Designing a minibinder against a conserved Parvibaculaceae protein

The surface covered by the binder was a largely helical face of the target, a conserved protein from Parvibaculaceae. It offered a methionine-rich patch and a second hydrophobic patch built from tryptophan, isoleucine and leucine, with acidic and basic side chains around them. The starting design, an 82-residue minibinder, met this face with its third and fourth helices and the loop between them. All structures described here were computed models, and the binding outcomes were predictions drawn from them, not measurements.

Target sequence: MKPDVPLVLQHSFGKLLLEVAPNLTAEYAVGNTSVIGLMMFMSAAEFERGAQLRAEENAEMRAIFEETGGLGLPGDLQKRFGAAAGAREASLLISDLDAENDRLKTLLIELQAALEELDSPPARKLGARIWGFLRQAADKRKLPYPSIG

Starting binder sequence: SEELLKAMQDVVDSDDNSDEDIRELKKLARKLIKIIKNGEAEKKFPEYFMLIVGMRDIVAELFKKGKQDNALMILNVALNQV

In silico complex, binder last:
């Protein structure tokens, strides 16, 4: 048996909302307690999804980098993109996943710029994949708001 | 700090796409990301967390509005600002 961290955070939010905040009289204390509760609720979602979201983003970026061959990119860039496709994060720790995610996103921005310069049909196709990935990643990274009222 | 998020949202809501609006959005993003990073260092935990949430919402909205270059600019600022 183990504590279910997302469940603990969700129940703690409920206790702050339903038991603590109604018994506070100072307006600033009610406000501060409400923000802390909201953070607990949102942190539950981050704890549940965080590693998978990062791992999925890293895997998709690596797949994009695998598709850069034969496009006529400068050789030094092509080498860096190929190396990125073959690299892996050091562990599943959030800090290691984030370090790899940041490195891959930095390279992805460089790739996107290079593809716009090429402006060939294959470059435009891969560029569209990058934009679709970024849009989907941004949407998935949003944290839920609780249904309070 | 919430004032900075509101200012960013106002630029996004204007839907103007002027060079002036793009520069303002970049300036606001740089300020906000600096506050977030300072908040981490100073352990002002509640304040910087909600700024991150707000920034994620703005980036997602920019993508939904087809303003992907603006969304990418914010991402690039976040990756490169110390």
């Amino acid at each position: 048996m183990k504590p279910d961290v997302p469940l603990v955070l969700q129940h703690s939010f409920g206790k702050l909302l339903l038991e603590v905040a109604p018994n506070l009289t100072a307006e600033y204390a009610v406000g501060n307690t409400s923000v802390i509760g909201l953070m607990m609720f949102m942190s539950a979602a981050e704890f549940e999804r965080g590693a998978q979201l990062r791992a999925e983003e890293n895997a998709e970026m690596r797949a994009i980098f695998e598709e850069t061959g034969g496009l006529g990119l400068p050789g030094d860039l092509q080498k860096r993109f190929g190396a990125a496709a073959g690299a892996r994060e050091a562990s599943l720790l959030i800090s290691d996943l984030d370090a790899e995610n940041d490195r891959l996103k930095t390279l992805l921005i460089e790739l996107q710029a290079a593809l716009e310069e090429l402006d060939s049909p294959p470059a435009r196709k891969l560029g569209a994949r990058i934009w679709g990935f970024l849009r989907q990643a941004a949407d998935k990274r949003k944290l839920p708001y609780p249904s309070i009222g | 700090s919430e004032e900075l998020l509101k200012a960013m949202q106002d630029v996004v809501d204007s839907d103007d796409n002027s060079d002036e609006d793009i520069r303002e959005l970049k300036k606001l993003a740089r300020k906000l990301i600096k506050i977030i990073k300072n908040g981490e260092a100073e352990k002002k935990f509640p304040e910087y967390f909600m700024l991150i949430v707000g920034m994620r919402d703005i980036v997602a909205e920019l993508f939904k509005k087809g303003k992907q270059d603006n969304a990418l600019m914010i991402l690039n600022v976040a990756l490169n600002q110390v």

Each variant was made from the incumbent, meaning the best design up to that point.

1. The binder changes R56K, Q68A and N76R together gave a far poorer predicted binder than the starting design. Binder R56, in helix 3, had formed a salt bridge with target E46 and a hydrogen bond to the backbone of target R141. In the binder's loop Q68 had rested against target W131, and in helix 4 N76 had met target I109. The variant could not be placed reliably on the target, and the loss could not be assigned to any one change.

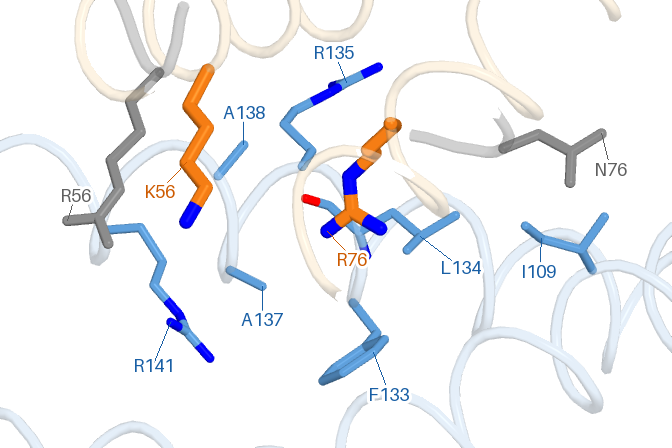
N76R and R56K, overlaid on the earlier pose near target I109, L134, A138 and R141, with old side chains gray, new ones orange and target residues blue. Dashes in these pictures mark polar contacts in a single prediction; the text counts only contacts that most of the models share.

2. F49Q, in helix 3, was predicted to diminish binding sharply. The phenylalanine had lain against target M39, M42 and L143, whose flexible, nonpolar side chains suit an aromatic ring. With glutamine there was no dependable pose, plausibly because a polar amide gives up water in such a site and gets little in return.

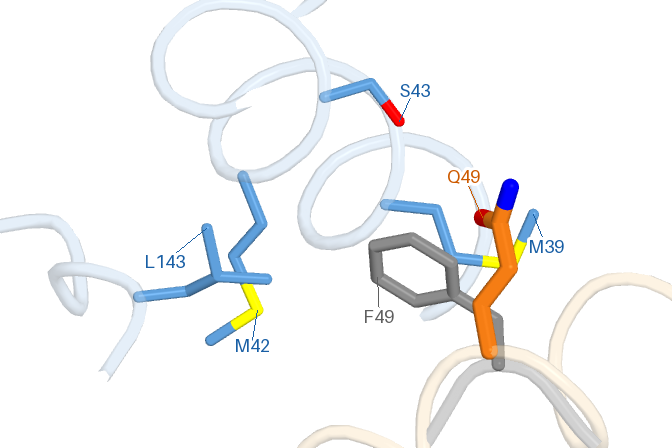
F49Q, overlaid on the earlier pose, with target M39, M42, S43 and L143.

3. The loop change Q68I brought a large predicted loss. Glutamine had leaned on target W131, and the isoleucine variant found no well-defined placement. A hydrophobic residue might seem a natural partner for tryptophan, but a side chain branched close to the backbone may have suited neither the loop's conformation nor the approach to the ring.

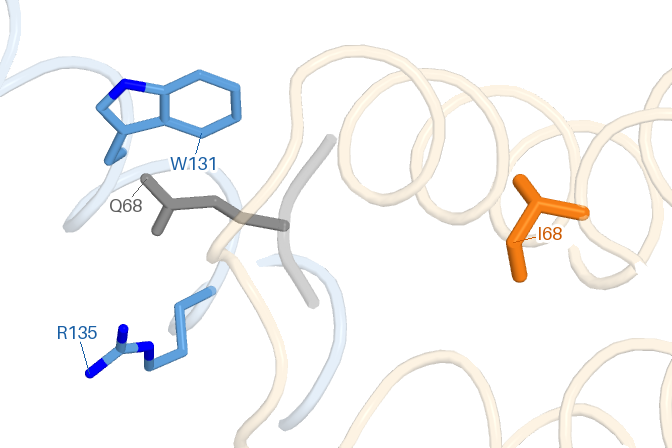
Q68I, overlaid on the earlier pose, beside target W131 and R135.

4. With V53T, in helix 3, the modelled interface deteriorated badly. Valine had touched target M42, and the variant's position on the target became uncertain. Threonine has nearly the same shape but swaps a methyl for a hydroxyl, which suggested that this spot tolerated polarity poorly.

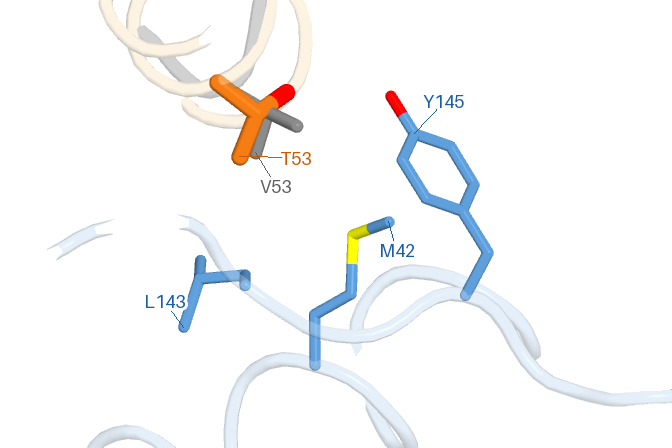
V53T, overlaid on the earlier pose, with target M42, L143 and Y145.

5. L79M, in helix 4, was computed to be strongly unfavorable. Leucine had sat against target D102 and K105, whereas the methionine variant had no trustworthy pose. The longer, more flexible side chain may have braced the helix less well, though the contacts hardly explained so large an effect. The starting design remained the incumbent.

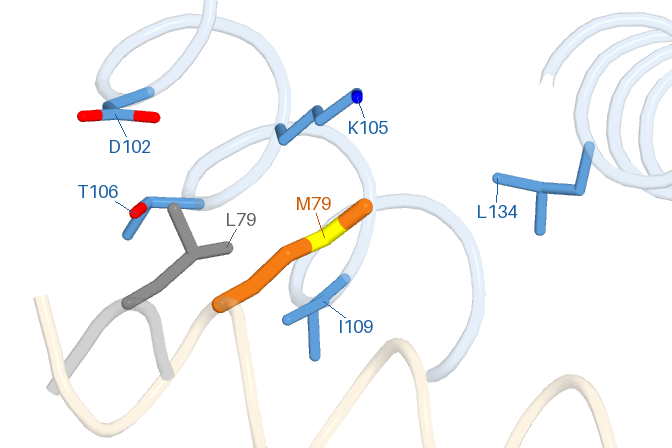
L79M among target D102, K105, T106, I109 and L134.

6. E24K, a charge reversal in helix 2, made a better predicted binder. Neither the glutamate nor the lysine kept up any contact with the target, so the interface offered no direct explanation. An effect on the binder's own fold or overall charge was possible. This variant became the incumbent.

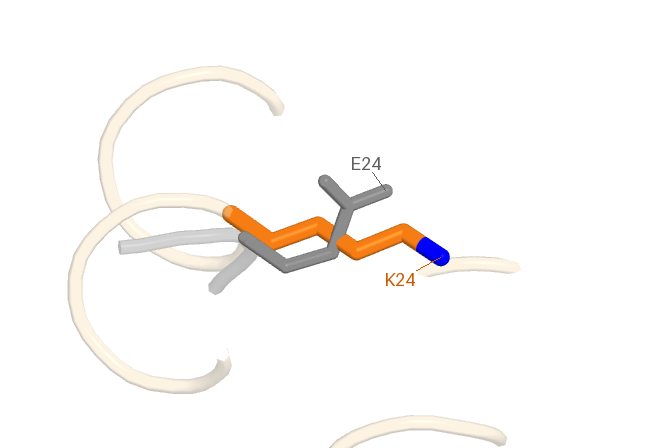
E24K, with no target residue near enough to be drawn.

7. Combining F49V, K64Y and L79I produced a large predicted loss against the new incumbent. Binder F49 had engaged target M39, M42 and L143, and binder L79 had met target D102 and K105, while K64 had no lasting partner. The variant could not be positioned with confidence. Shrinking the aromatic ring to a valine was a reasonable suspect, but the three changes were not separated.

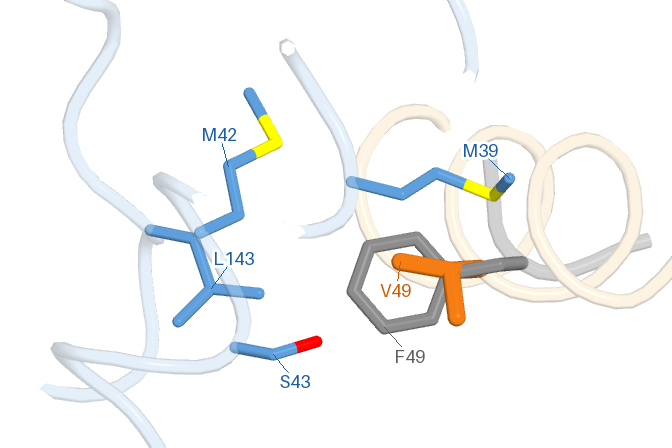
F49V, overlaid on the earlier pose, with target M39, M42, S43 and L143.

8. V53I was predicted to diminish binding greatly. The valine's contact with target M42 gave way to an ill-defined complex, although isoleucine is also nonpolar and only one carbon larger. Taken with the threonine result, this implied a snug site, sensitive to both size and polarity.

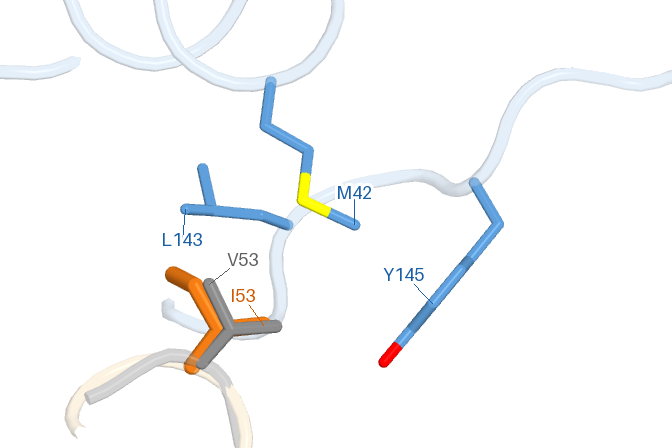
V53I, overlaid on the earlier pose, with target M42, L143 and Y145.

9. R56K, this time alone, was predicted to boost binding. The arginine had paired with target E46 and hydrogen-bonded to the backbone of target R141, but it also lay against that residue's positive side chain. Lysine held none of these contacts steadily, and the binder shifted. Binder P46 and M50 reached target V35, and binder K64 formed a salt bridge with target D139. Meanwhile M50 left target M42, and binder L72 left target I109 and W131. The gain may have come from this reseating more than from the lysine itself. R56K was carried forward with E24K.

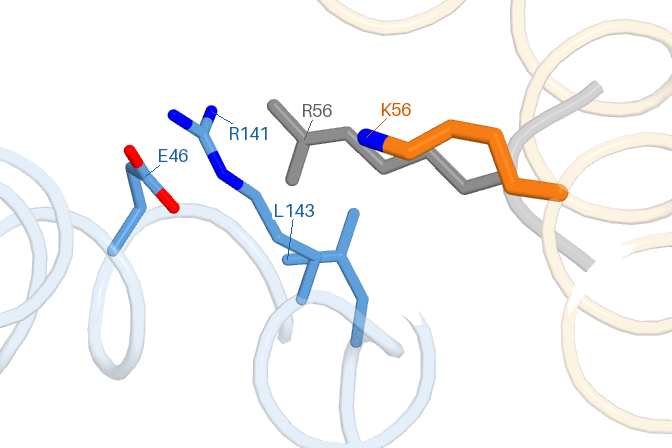
R56K near target E46, R141 and L143.

10. P46D, in helix 3, gave a much poorer predicted binder. Proline had rested on target V35, whereas aspartate found no stable partner. The binder moved, separating its M50 from target V35 and breaking the hydrogen bond from its N70 to target E116. A carboxylate was probably a poor match for this nonpolar patch.

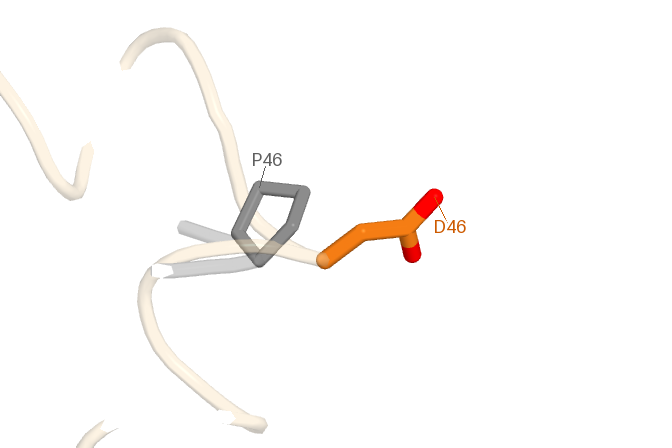
P46D, with the old binder overlaid on the new pose and no target residue near enough to be drawn.

11. N70R, in helix 4, left predicted binding about the same. The asparagine's hydrogen bond to target E116 was replaced by one from arginine to target Q112, along with a contact with target A113. Elsewhere, binder S1 and Q81 gained hydrogen bonds to target D102 and N101, respectively. Binder K64 lost its salt bridge with target D139 but also escaped the like charge of target K142. These trades apparently cancelled, and the incumbent stayed.

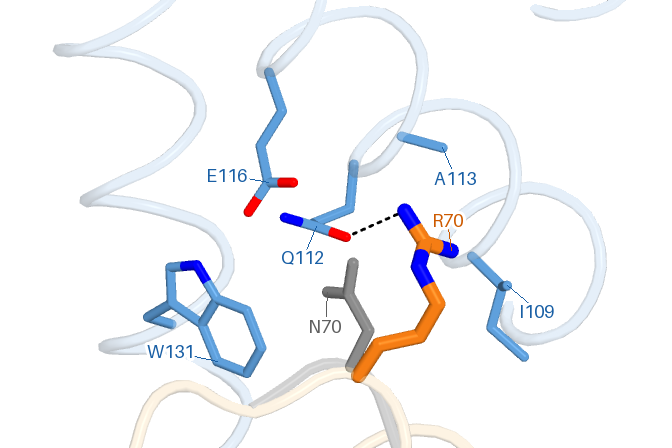
N70R with target I109, Q112, A113, E116 and W131.

12. M73F, in helix 4, was computed to be highly unfavorable. Methionine had nestled among target L108, I109, Q112, W131 and L134, and phenylalanine kept no persistent contact with any of them. Binder I74 also came away from target I109, and binder N70 from target E116. The pocket seemed to need a slender chain that could bend to fit, which a rigid ring cannot do.

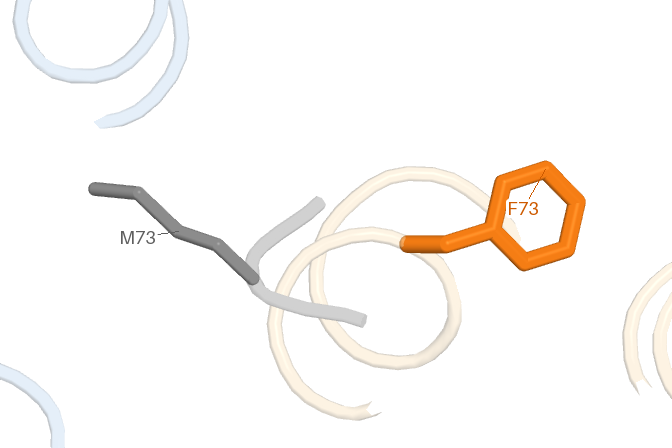
M73F, with the old binder overlaid on the new pose and no target residue within drawing range.

13. K67G, Q68A and Q81L together led to a large predicted loss. The contacts changed little: binder position 67 lost a glancing touch on target W131, A68 still met that tryptophan, L81 still met target D102, and binder K64 settled against target D139. That did not account for the result. Glycine may have loosened the loop, or leucine may have sat poorly beside an aspartate, but neither was tested alone.

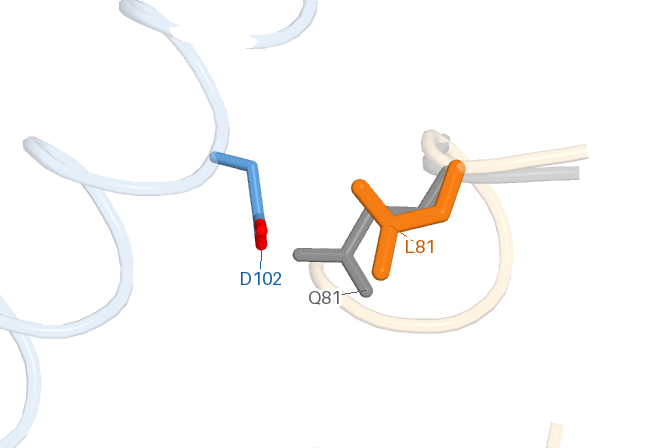
Q81L beside target D102.

14. With A41T, N70R and A71R, the modelled interface improved. Binder R70 lay against target A113 and made a salt bridge with target E116, where asparagine had made a hydrogen bond. Binder positions 41, in a loop, and 71, in helix 4, had no sustained target contact before or after. Binder F63 parted from target W131, and binder K64 lost its salt bridge with target D139. The new charge pair suited this acidic spot, but N70R alone had been neutral, so the credit belonged to the combination. All three changes entered the incumbent.

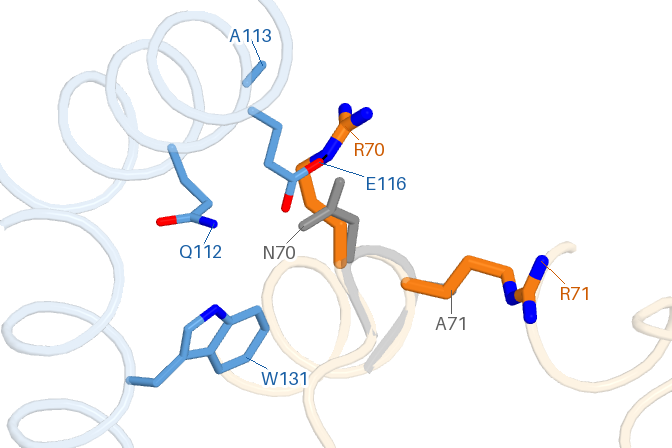
N70R and A71R near target Q112, A113, E116 and W131.

15. The reversion K56R made no appreciable difference to predicted binding. In the incumbent, the lysine lay near the like charge of target R141. Arginine shared that drawback but regained the hydrogen bond to the R141 backbone, and the salt bridge from binder K64 to target D139 returned. The earlier advantage of lysine thus appeared to depend on the surrounding sequence and pose. The incumbent kept K56.

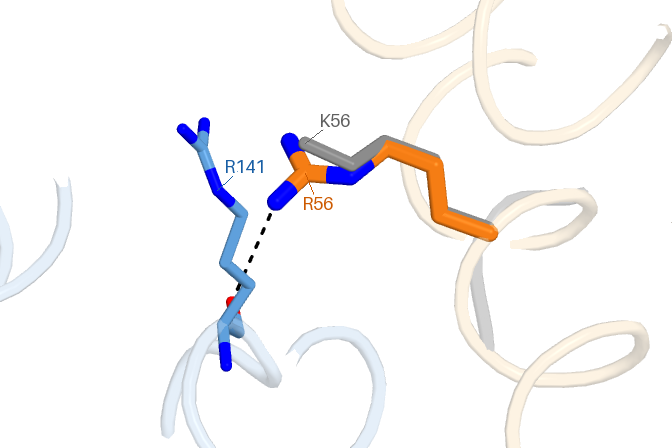
K56R beside target R141.

16. Q81R, near the end of helix 4, made a poorer predicted binder. Arginine preserved the glutamine's contact with target D102 and added a salt bridge to it, plus a hydrogen bond to target T106. Binder R70 also reached target Q112. These added contacts did not explain the loss, although an exposed charge pair often fails to repay the cost of shedding water and fixing a long side chain in place.

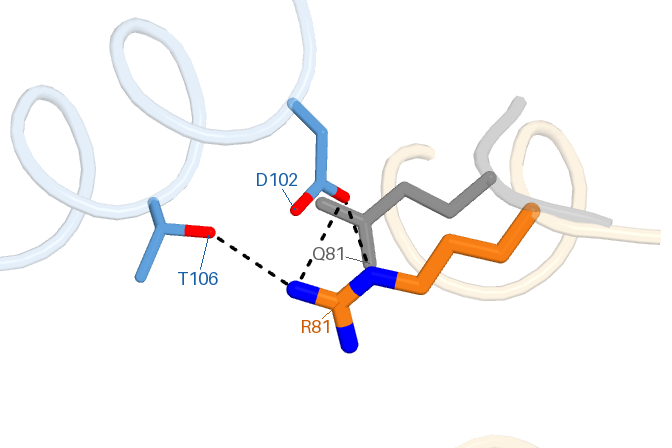
Q81R with target D102 and T106.

The best design overall was variant 14, which carried E24K, A41T, R56K, N70R and A71R. It was a far better predicted binder than the starting design, and its interface was modelled with confidence.

Final binder sequence: SEELLKAMQDVVDSDDNSDEDIRKLKKLARKLIKIIKNGETEKKFPEYFMLIVGMKDIVAELFKKGKQDRRLMILNVALNQV

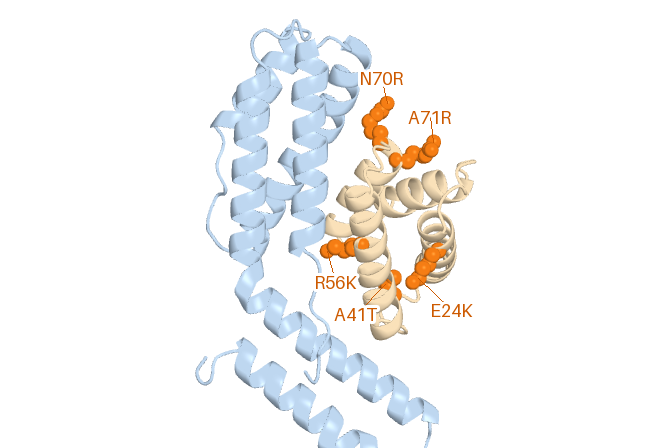
The whole final complex, with the target pale blue, the binder pale orange and side chains that differ from the start shown as orange spheres.

The predictions favored closely fitted nonpolar side chains on both hydrophobic patches. On helix 3, binder F45, P46, F49, M50 and V53 covered target V35, L38, M39 and M42. Among the residues tried, proline was preferred at 46, an aromatic ring at 49 and the small, nonpolar valine at 53. On helix 4, the flexible binder M73 filled the pocket around target I109, W131 and L134, flanked by binder I74 and V77, with F63 and Q68 contributing from helix 3 and the loop. Glutamine at 68 and leucine at 79 were also best left alone.

Around these patches, the favored design paired binder R70 with target E116 and binder E61 with target K142, although an extra salt bridge was no guarantee of a predicted gain. The improvements came from changes at the polar margin or away from the contact surface. The models argued against polar or charged residues on the methionine-rich patch, added bulk at binder positions 53 and 73, and arginine at 81.